# Changing a minibinder against an HTH cro/C1-type protein

The target was a protein from Pseudomonadota containing a cro/C1-type helix-turn-helix (HTH) domain.

Target sequence: MITAIRDVRRAKGMTLAEVASACRPPTTAQTIGRLETGTRTVSVAWLNRIASALGVEAADLVQLPVRADLPVAAVLGPDGAAAPKRELVAVPPRAAAGAVAVAVQGSVGDYRAGDEIWCEKLAPDALGAALNRDVLLSRPGGRFLFGRLIGRDGGKLHVLPLGAGARQQVVADPPWAAVAVRLVRGL

Starting minibinder, 67 residues: SPNYIRMSLEDFTRELEAAIERHGGDAVKAFEFLFEQLKKYVSPEELFELFKEFLRPEEAKWKRENQ

The two are predicted to dock like this:
Amino acid sequence: MITAIRDVRRAKGMTLAEVASACRPPTTAQTIGRLETGTRTVSVAWLNRIASALGVEAADLVQLPVRADLPVAAVLGPDGAAAPKRELVAVPPRAAAGAVAVAVQGSVGDYRAGDEIWCEKLAPDALGAALNRDVLLSRPGGRFLFGRLIGRDGGKLHVLPLGAGARQQVVADPPWAAVAVRLVRGL
Amino acid sequence: SPNYIRMSLEDFTRELEAAIERHGGDAVKAFEFLFEQLKKYVSPEELFELFKEFLRPEEAKWKRENQ
Repeated sequence: MITAIRDVRRAKGMTLAEVASACRPPTTAQTIGRLETGTRTVSVAWLNRIASALGVEAADLVQLPVRADLPVAAVLGPDGAAAPKRELVAVPPRAAAGAVAVAVQGSVGDYRAGDEIWCEKLAPDALGAALNRDVLLSRPGGRFLFGRLIGRDGGKLHVLPLGAGARQQVVADPPWAAVAVRLVRGL
Repeated sequence: SPNYIRMSLEDFTRELEAAIERHGGDAVKAFEFLFEQLKKYVSPEELFELFKEFLRPEEAKWKRENQ
């Protein structure tokens, strides 16, 4: 919320009623409360009236919106870390609608205990894009298969499970299939 | 963004006043609307400074413009 009316009022030790009475012309505590929460139109005129009542300027009643992005402080390469050549930001990822996760409870393949694998469901006609990628297949009875999609033959999917010595498995017409798209790892 | 542009106070004021009209006089909702539209072209910090300058008292704006 970019309005800082409540924060400034509280820092000044003033009640809603006190601010309302200090406005010119006076108003009500209810009106000030609605302006603080944005449930009433916050005009430039109202910002100026409230600022005067609080002994500040209207510009002091706004604050930079909370940013979701992270500033990139350094770029890491084989020769070490350096400042980026120009301003960069890292955008925190969002899960796609309908995405599912695999919680890794024990290390297997390149995954480690504590990892989350975010998977996106694919329509059957889009499964070609998942070839040579890790996939999660649903199976009857609440069972699942996770591994590398190594082939397709009609509605049959050939998957190589993780782990040494694993043998490919064939799953026909799974109720749904999802491709691994993001690894989330705590360090 | 590495490709941020600078926006003049005059251009920002024109856009913000139009947005205020569209939002029934609500300056805060108008700025939030513009912020979401412009934040990948103009840095968030510059947009906030433009909004702060828009809100400054008319007398203070006059003094800065005539220095």

The target's site combined nonpolar side chains (Ile2, Val44, Leu47, Val62, Leu64), accessible loop backbone around Val42, and polar residues such as Asn48. All structures and effects described here came from structure prediction, with no binding measurements made. Each design was built on, and compared with, the best so far, called the template.

## G25S and F54Q

Binder Gly25 grazed the target loop around Thr41, while Phe54 rested on target Val44. With G25S and F54Q, the binder was predicted to bind less avidly. Ser25 added no contact and Gln54 only brushed Val44, so lost nonpolar packing was a plausible cause.

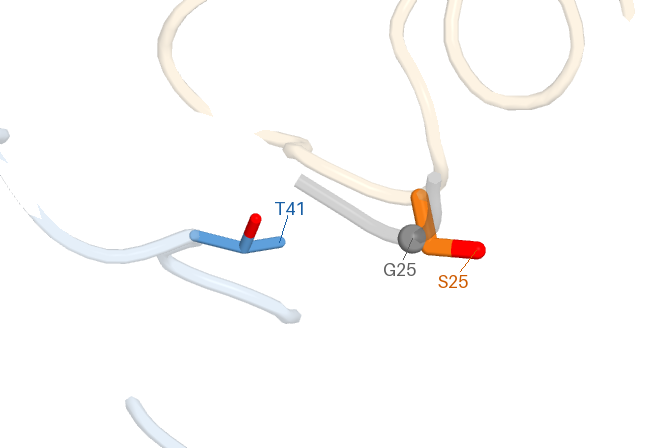
G25S near target Thr41, with the old residue gray, the new orange and the target blue. Throughout, dashed lines are the polar contacts of just the one model drawn; the text goes by what most predictions agree on, which may be fewer bonds.

## A27V, K29R and F35L

In binder helix 2, Ala27 shared a backbone hydrogen bond with target Val42; Lys29 and Phe35 had no steady partners. The predicted consequence was greatly strengthened binding, and this design became the template.

Val27 kept the bond and added packing on target Ser43 and Val44. Arg29 hydrogen-bonded to the target's Gly38 backbone, and Leu35 met its Leu64 and Pro65. Broader engagement probably helped, though no single change could be credited.

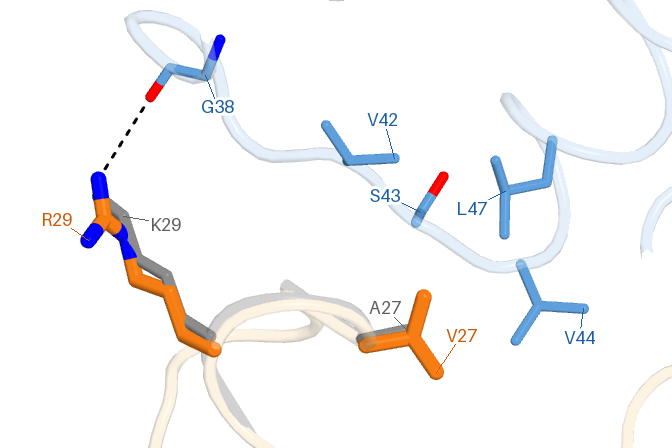
A27V and K29R with target Gly38, Val42, Ser43 and Val44.

## G25V and E32I

Binder Gly25 skimmed the target loop, and Glu32 lay against target Ile2. The prediction placed G25V with E32I far below the template. Both positions kept their partners, but the binder shifted, losing Arg29's hydrogen bond and some packing on target Leu64. Branched valine may have strained the binder's loop.

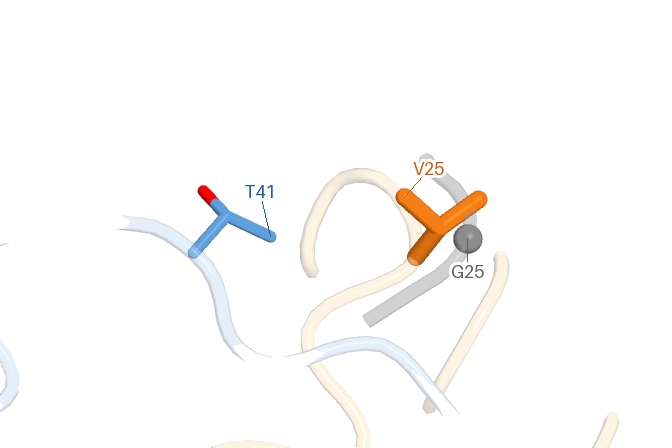
G25V beside target Thr41.

## G24E, L35F and F51W

Binder Gly24 grazed target Thr41, Leu35 touched Leu64 and Pro65, and Phe51 touched Val62. With these changes, the binder likely ranked below the template. Trp51 added target Leu47 and a hydrogen bond to the Ala59 backbone, but Phe35 lost Leu64 and binder Val28 lost Ile2. The larger rings may have unsettled neighbouring packing.

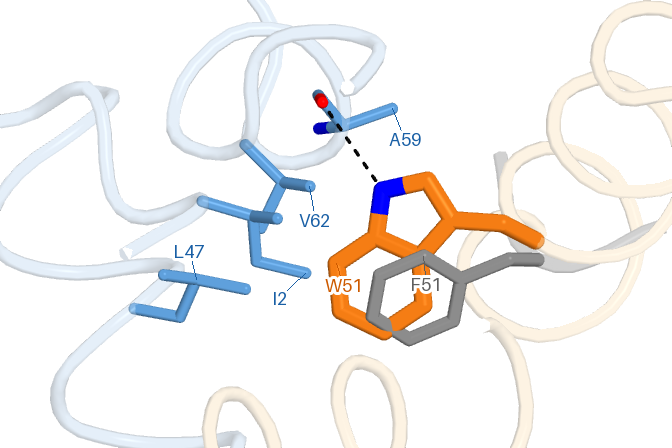
F51W among target Ile2, Leu47, Ala59 and Val62.

## R6P and F48L

Binder Arg6, in a loop, had no steady target contact; Phe48, in helix 3, covered target Val62, Gln63 and Leu64. Carrying R6P and F48L, the binder outperformed the template in predicted binding and replaced it.

Leu48 kept the same partners and Pro6 gained none, while binder Lys52 reached target Val62 and Glu59 reached Ala58. The smaller leucine perhaps let helix 3 settle better, although proline could also have contributed.

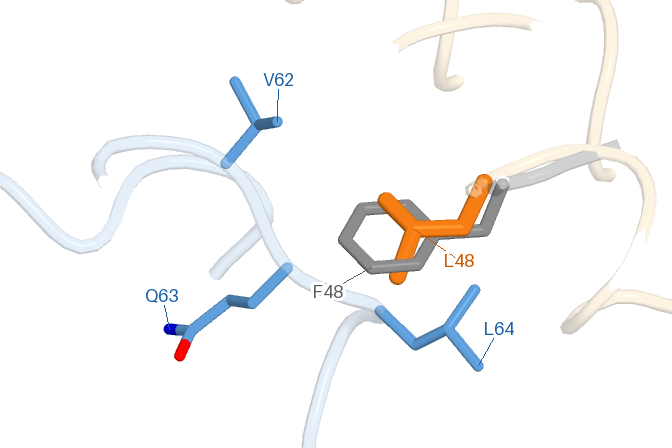
F48L against target Val62, Gln63 and Leu64.

## L48D and E58R

Binder Leu48 spanned target Val62 to Leu64, and Glu58 leaned on Val44. Together, L48D and E58R pushed predicted binding downward. Asp48 retained only Leu64, and Arg58 merely brushed target Val44 and Asn48. A short, charged side chain probably suited the nonpolar patch poorly.

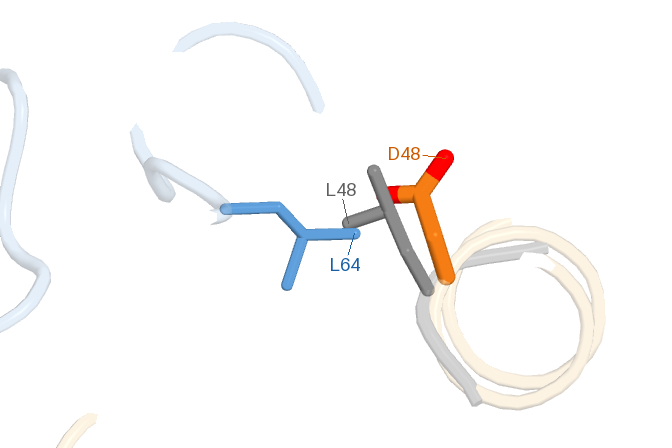
L48D by target Leu64, with the old binder overlaid on the new pose.

## L48M, L55F and E59R

Binder Leu48 covered target Val62 to Leu64, Leu55 touched Leu47 and Val62, and Glu59 met Asn48, Glu57 and Ala58, bonding to the Ala58 backbone. With these changes, the binder was expected to bind less avidly. Met48 kept its partners, Phe55 traded Val62 for target Val44, Asn48 and Ala58, and Arg59 disengaged. Losing the glutamate's contacts may have outweighed the new packing.

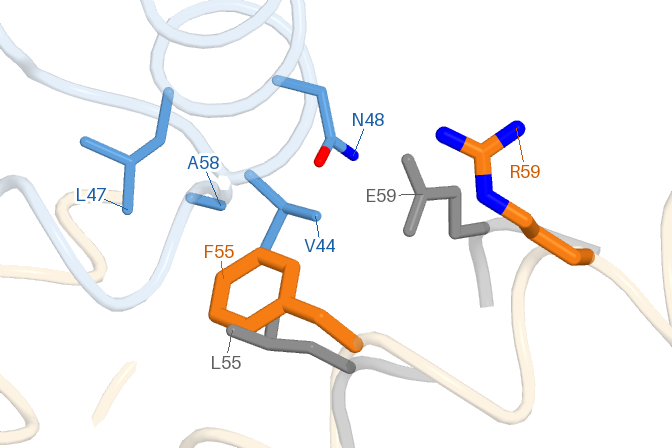
L55F and E59R with target Val44, Leu47, Asn48 and Ala58, the old binder overlaid.

## D26N, V27P and L48F

Binder Asp26 and Val27 hydrogen-bonded to the target's Val42 backbone, while Leu48 lay along Val62 to Leu64. The computed consequence was greatly weakened binding. Phe48 kept those partners, but the bonds to target Val42 and Gly38 vanished. Proline lacks a backbone NH and asparagine lacks aspartate's charge, so either could have loosened the loop pairing.

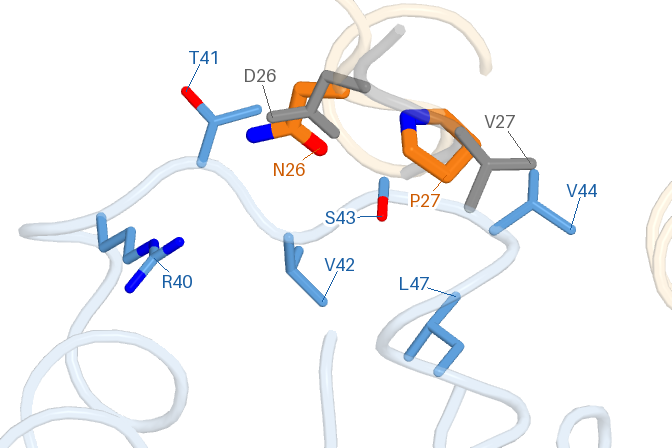
V27P and D26N along target Arg40 to Val44.

## D26R, V27Y and V28L

Binder Asp26 and Val27 bonded to target Val42, and Val28 nestled among Ile2, Thr3 and Val42. Modelling placed this design below the template. The hydrogen bonds to target Val42 and Gly38 disappeared, and Leu28 lost Thr3. Bulkier side chains may have prevented the close approach that backbone pairing needs.

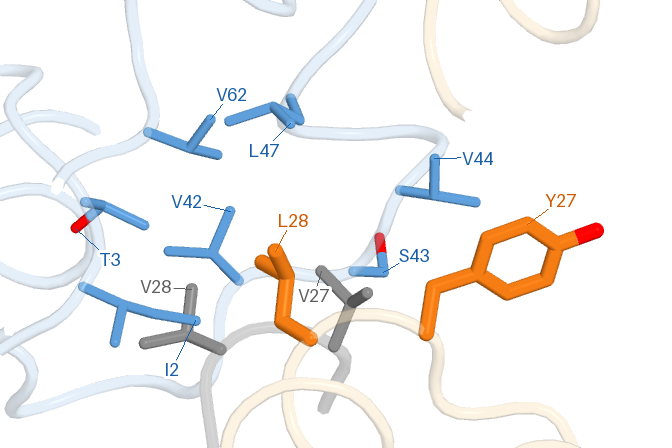
V28L and V27Y with target Ile2, Thr3, Val42 and Val44.

## E32R, L48F and F54Y

Binder Glu32 touched target Ile2, Leu48 covered Val62 to Leu64, and Phe54 now only grazed Val44. With these changes, the binder likely ranked far below the template. Arg32 added target Pro65, Phe48 lost Gln63, and Tyr54 stayed peripheral. The binder shifted, separating its Phe31 from Ile2 and its Lys52 and Leu55 from Val62, which suggested a poorer fit across the nonpolar surface.

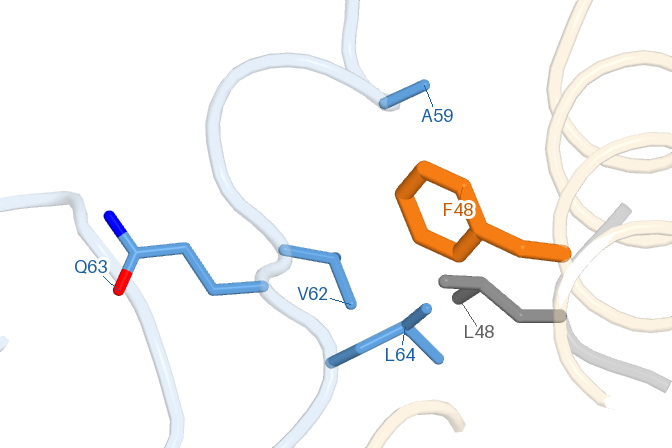
L48F near target Ala59, Val62, Gln63 and Leu64.

## G24V, D26M and L48V

Binder Gly24 skimmed target Thr41, Asp26 bonded to Val42, and Leu48 rested on Val62 to Leu64. Carrying these changes, the binder greatly underperformed the template in predicted binding. No reliable bound arrangement emerged, so contacts could not explain the result. Methionine's inability to mimic aspartate's hydrogen bonding was one possibility.

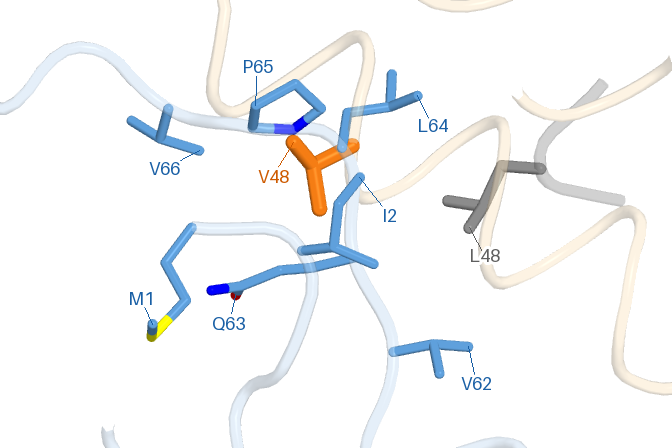
L48V overlaid on the template's pose, near target Ile2 and Val62 to Val66.

## L35Q, L48K and F51Y

Binder Leu35, Leu48 and Phe51 together covered target Val62 to Pro65. These changes pushed modelled binding sharply downward. The binder could not be placed with confidence; added polarity facing a largely nonpolar stretch was a plausible reason.

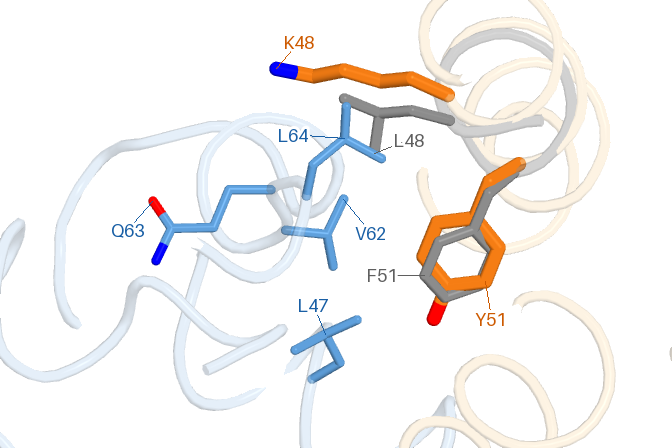
L48K and F51Y overlaid on the template's pose, near target Leu47 and Val62 to Leu64.

## R29L, R56F and E59D

Binder Arg29 and Glu59 bonded to the target backbone at Gly38 and Ala58, respectively; Arg56 brushed Ala59. With these changes, the binder was predicted to bind far less avidly. Phe56 found target Glu57, but Leu29 and Asp59 disengaged, and binder Trp62 lost target Asn48, Arg49 and Ser52. Leucine's side chain cannot hydrogen-bond, and aspartate was perhaps too short.

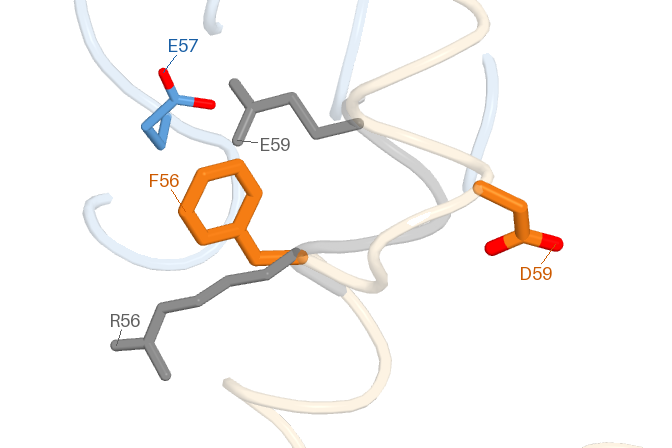
E59D and R56F near target Glu57, the old binder overlaid.

## V27P, F31D and L55Y

Binder Val27 paired with target Val42, Phe31 touched Ile2, and Leu55 met Leu47 and Val62. The predicted consequence was much weaker binding. Without a trustworthy pose, the causes stayed speculative: proline may have disrupted backbone pairing, while aspartate and tyrosine brought polar groups to nonpolar contacts.

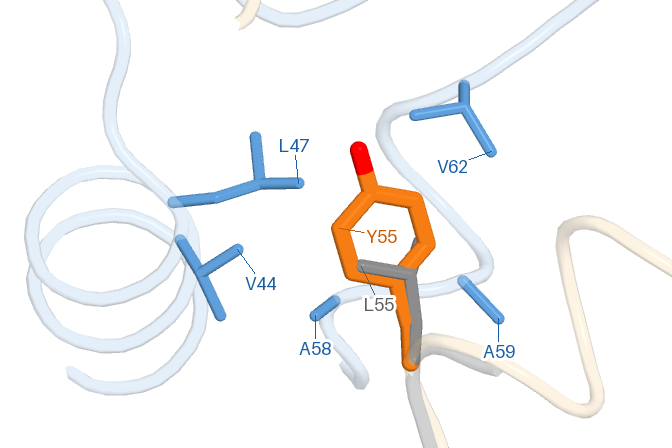
L55Y overlaid on the template's pose, near target Val44, Leu47 and Val62.

## D26W and R29T

Binder Asp26 and Arg29 held the target backbone at Val42 and Gly38, respectively. The calculation placed D26W with R29T below the template. Trp26 hydrogen-bonded to target Thr41 and touched Ser43, while Thr29 only grazed Thr41. These contacts apparently did not repay the lost backbone bonds.

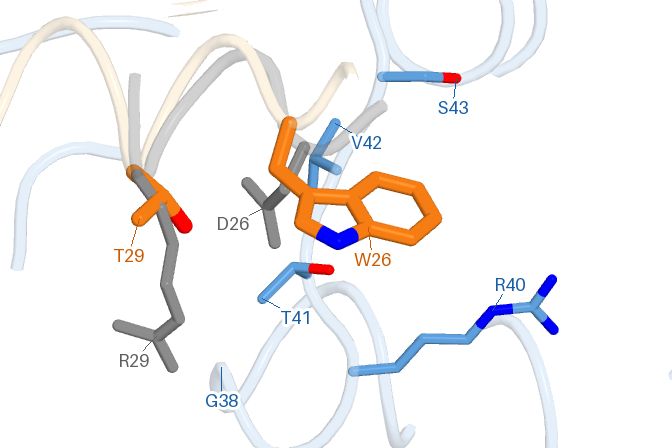
D26W and R29T with target Gly38, Thr41, Val42 and Ser43.

## K52W, L55Y and E59S

Binder Lys52 touched target Ala59 and Val62, Leu55 touched Leu47 and Val62, and Glu59 bonded to Ala58. With these changes, the binder likely ranked far below the template. Tyr55 hydrogen-bonded to target Val44 and Asn48, and Ser59 to Asn48, but binder positions 48, 52 and 55 all left Val62. New polar bonds seemed a poor exchange for that packing.

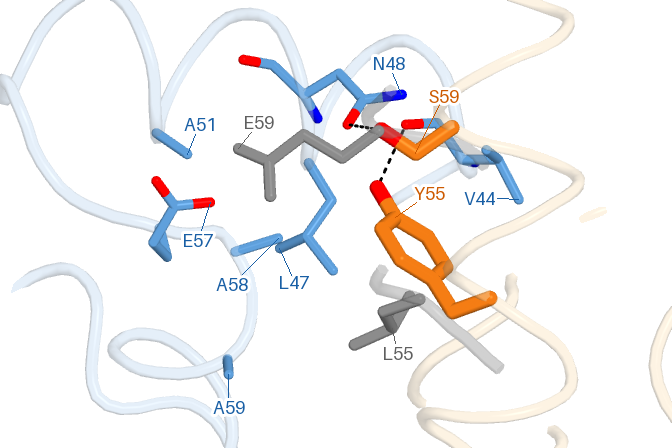
L55Y and E59S among target Val44, Leu47, Asn48 and Ala58.

## E45D, K52E and E59K

Binder Glu45 lay against target Leu64, Lys52 against Ala59 and Val62, and Glu59 against Asn48, Glu57 and Ala58. These changes drove predicted binding steeply downward. No dependable pose was available to explain why, though the charge reversals may have disturbed how helix 3 sat.

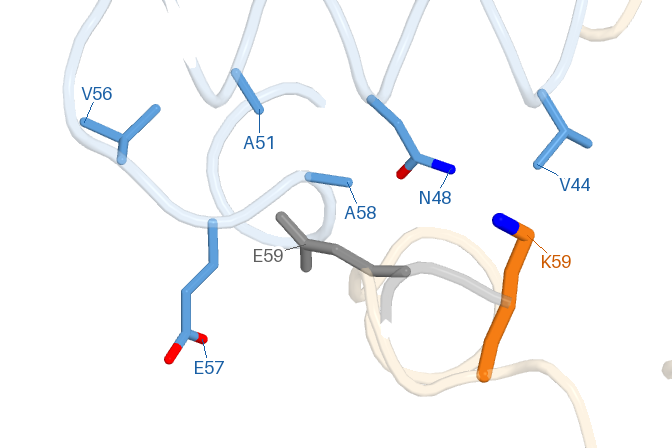
E59K overlaid on the template's pose, near target Asn48, Glu57 and Ala58.

## The final design

The best design carried R6P, A27V, K29R, F35L and F48L. It was predicted to bind far better than the start, with a confidently modelled interface.

Final sequence: SPNYIPMSLEDFTRELEAAIERHGGDVVRAFEFLLEQLKKYVSPEELLELFKEFLRPEEAKWKRENQ

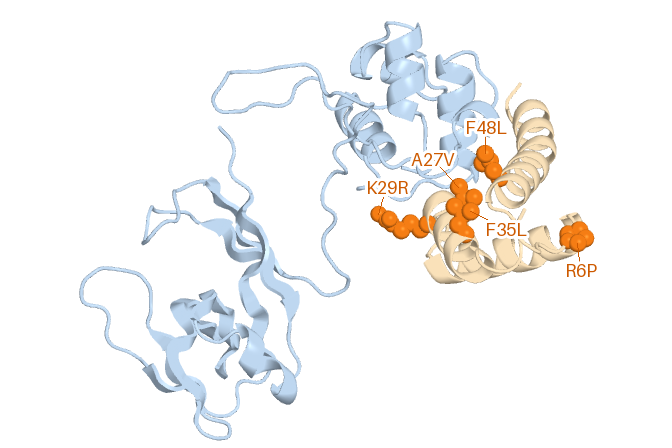
The final complex, with the target pale blue, the binder pale orange and changed side chains as orange spheres.

## What this target wants

At the target's Gly38 to Val42 loop, the predictions favored hydrogen bonds to the backbone from binder Asp26, Val27 and Arg29, with compact nonpolar side chains at 27 and 28. Over target Ile2, Leu47 and Val62 to Pro65, they favored binder leucines at 35, 48 and 55, alongside Phe31 and Phe51. Near target Asn48 and Ala58, they favored keeping binder Glu59 and the packing of Trp62.

Designs fared worse with bulky residues or proline in the loop-pairing segment, charge at binder position 48, aromatic rings replacing the leucines, or any tested replacement of Glu59, even when new contacts formed. Because changes always came in groups, these preferences for individual positions remained inferences.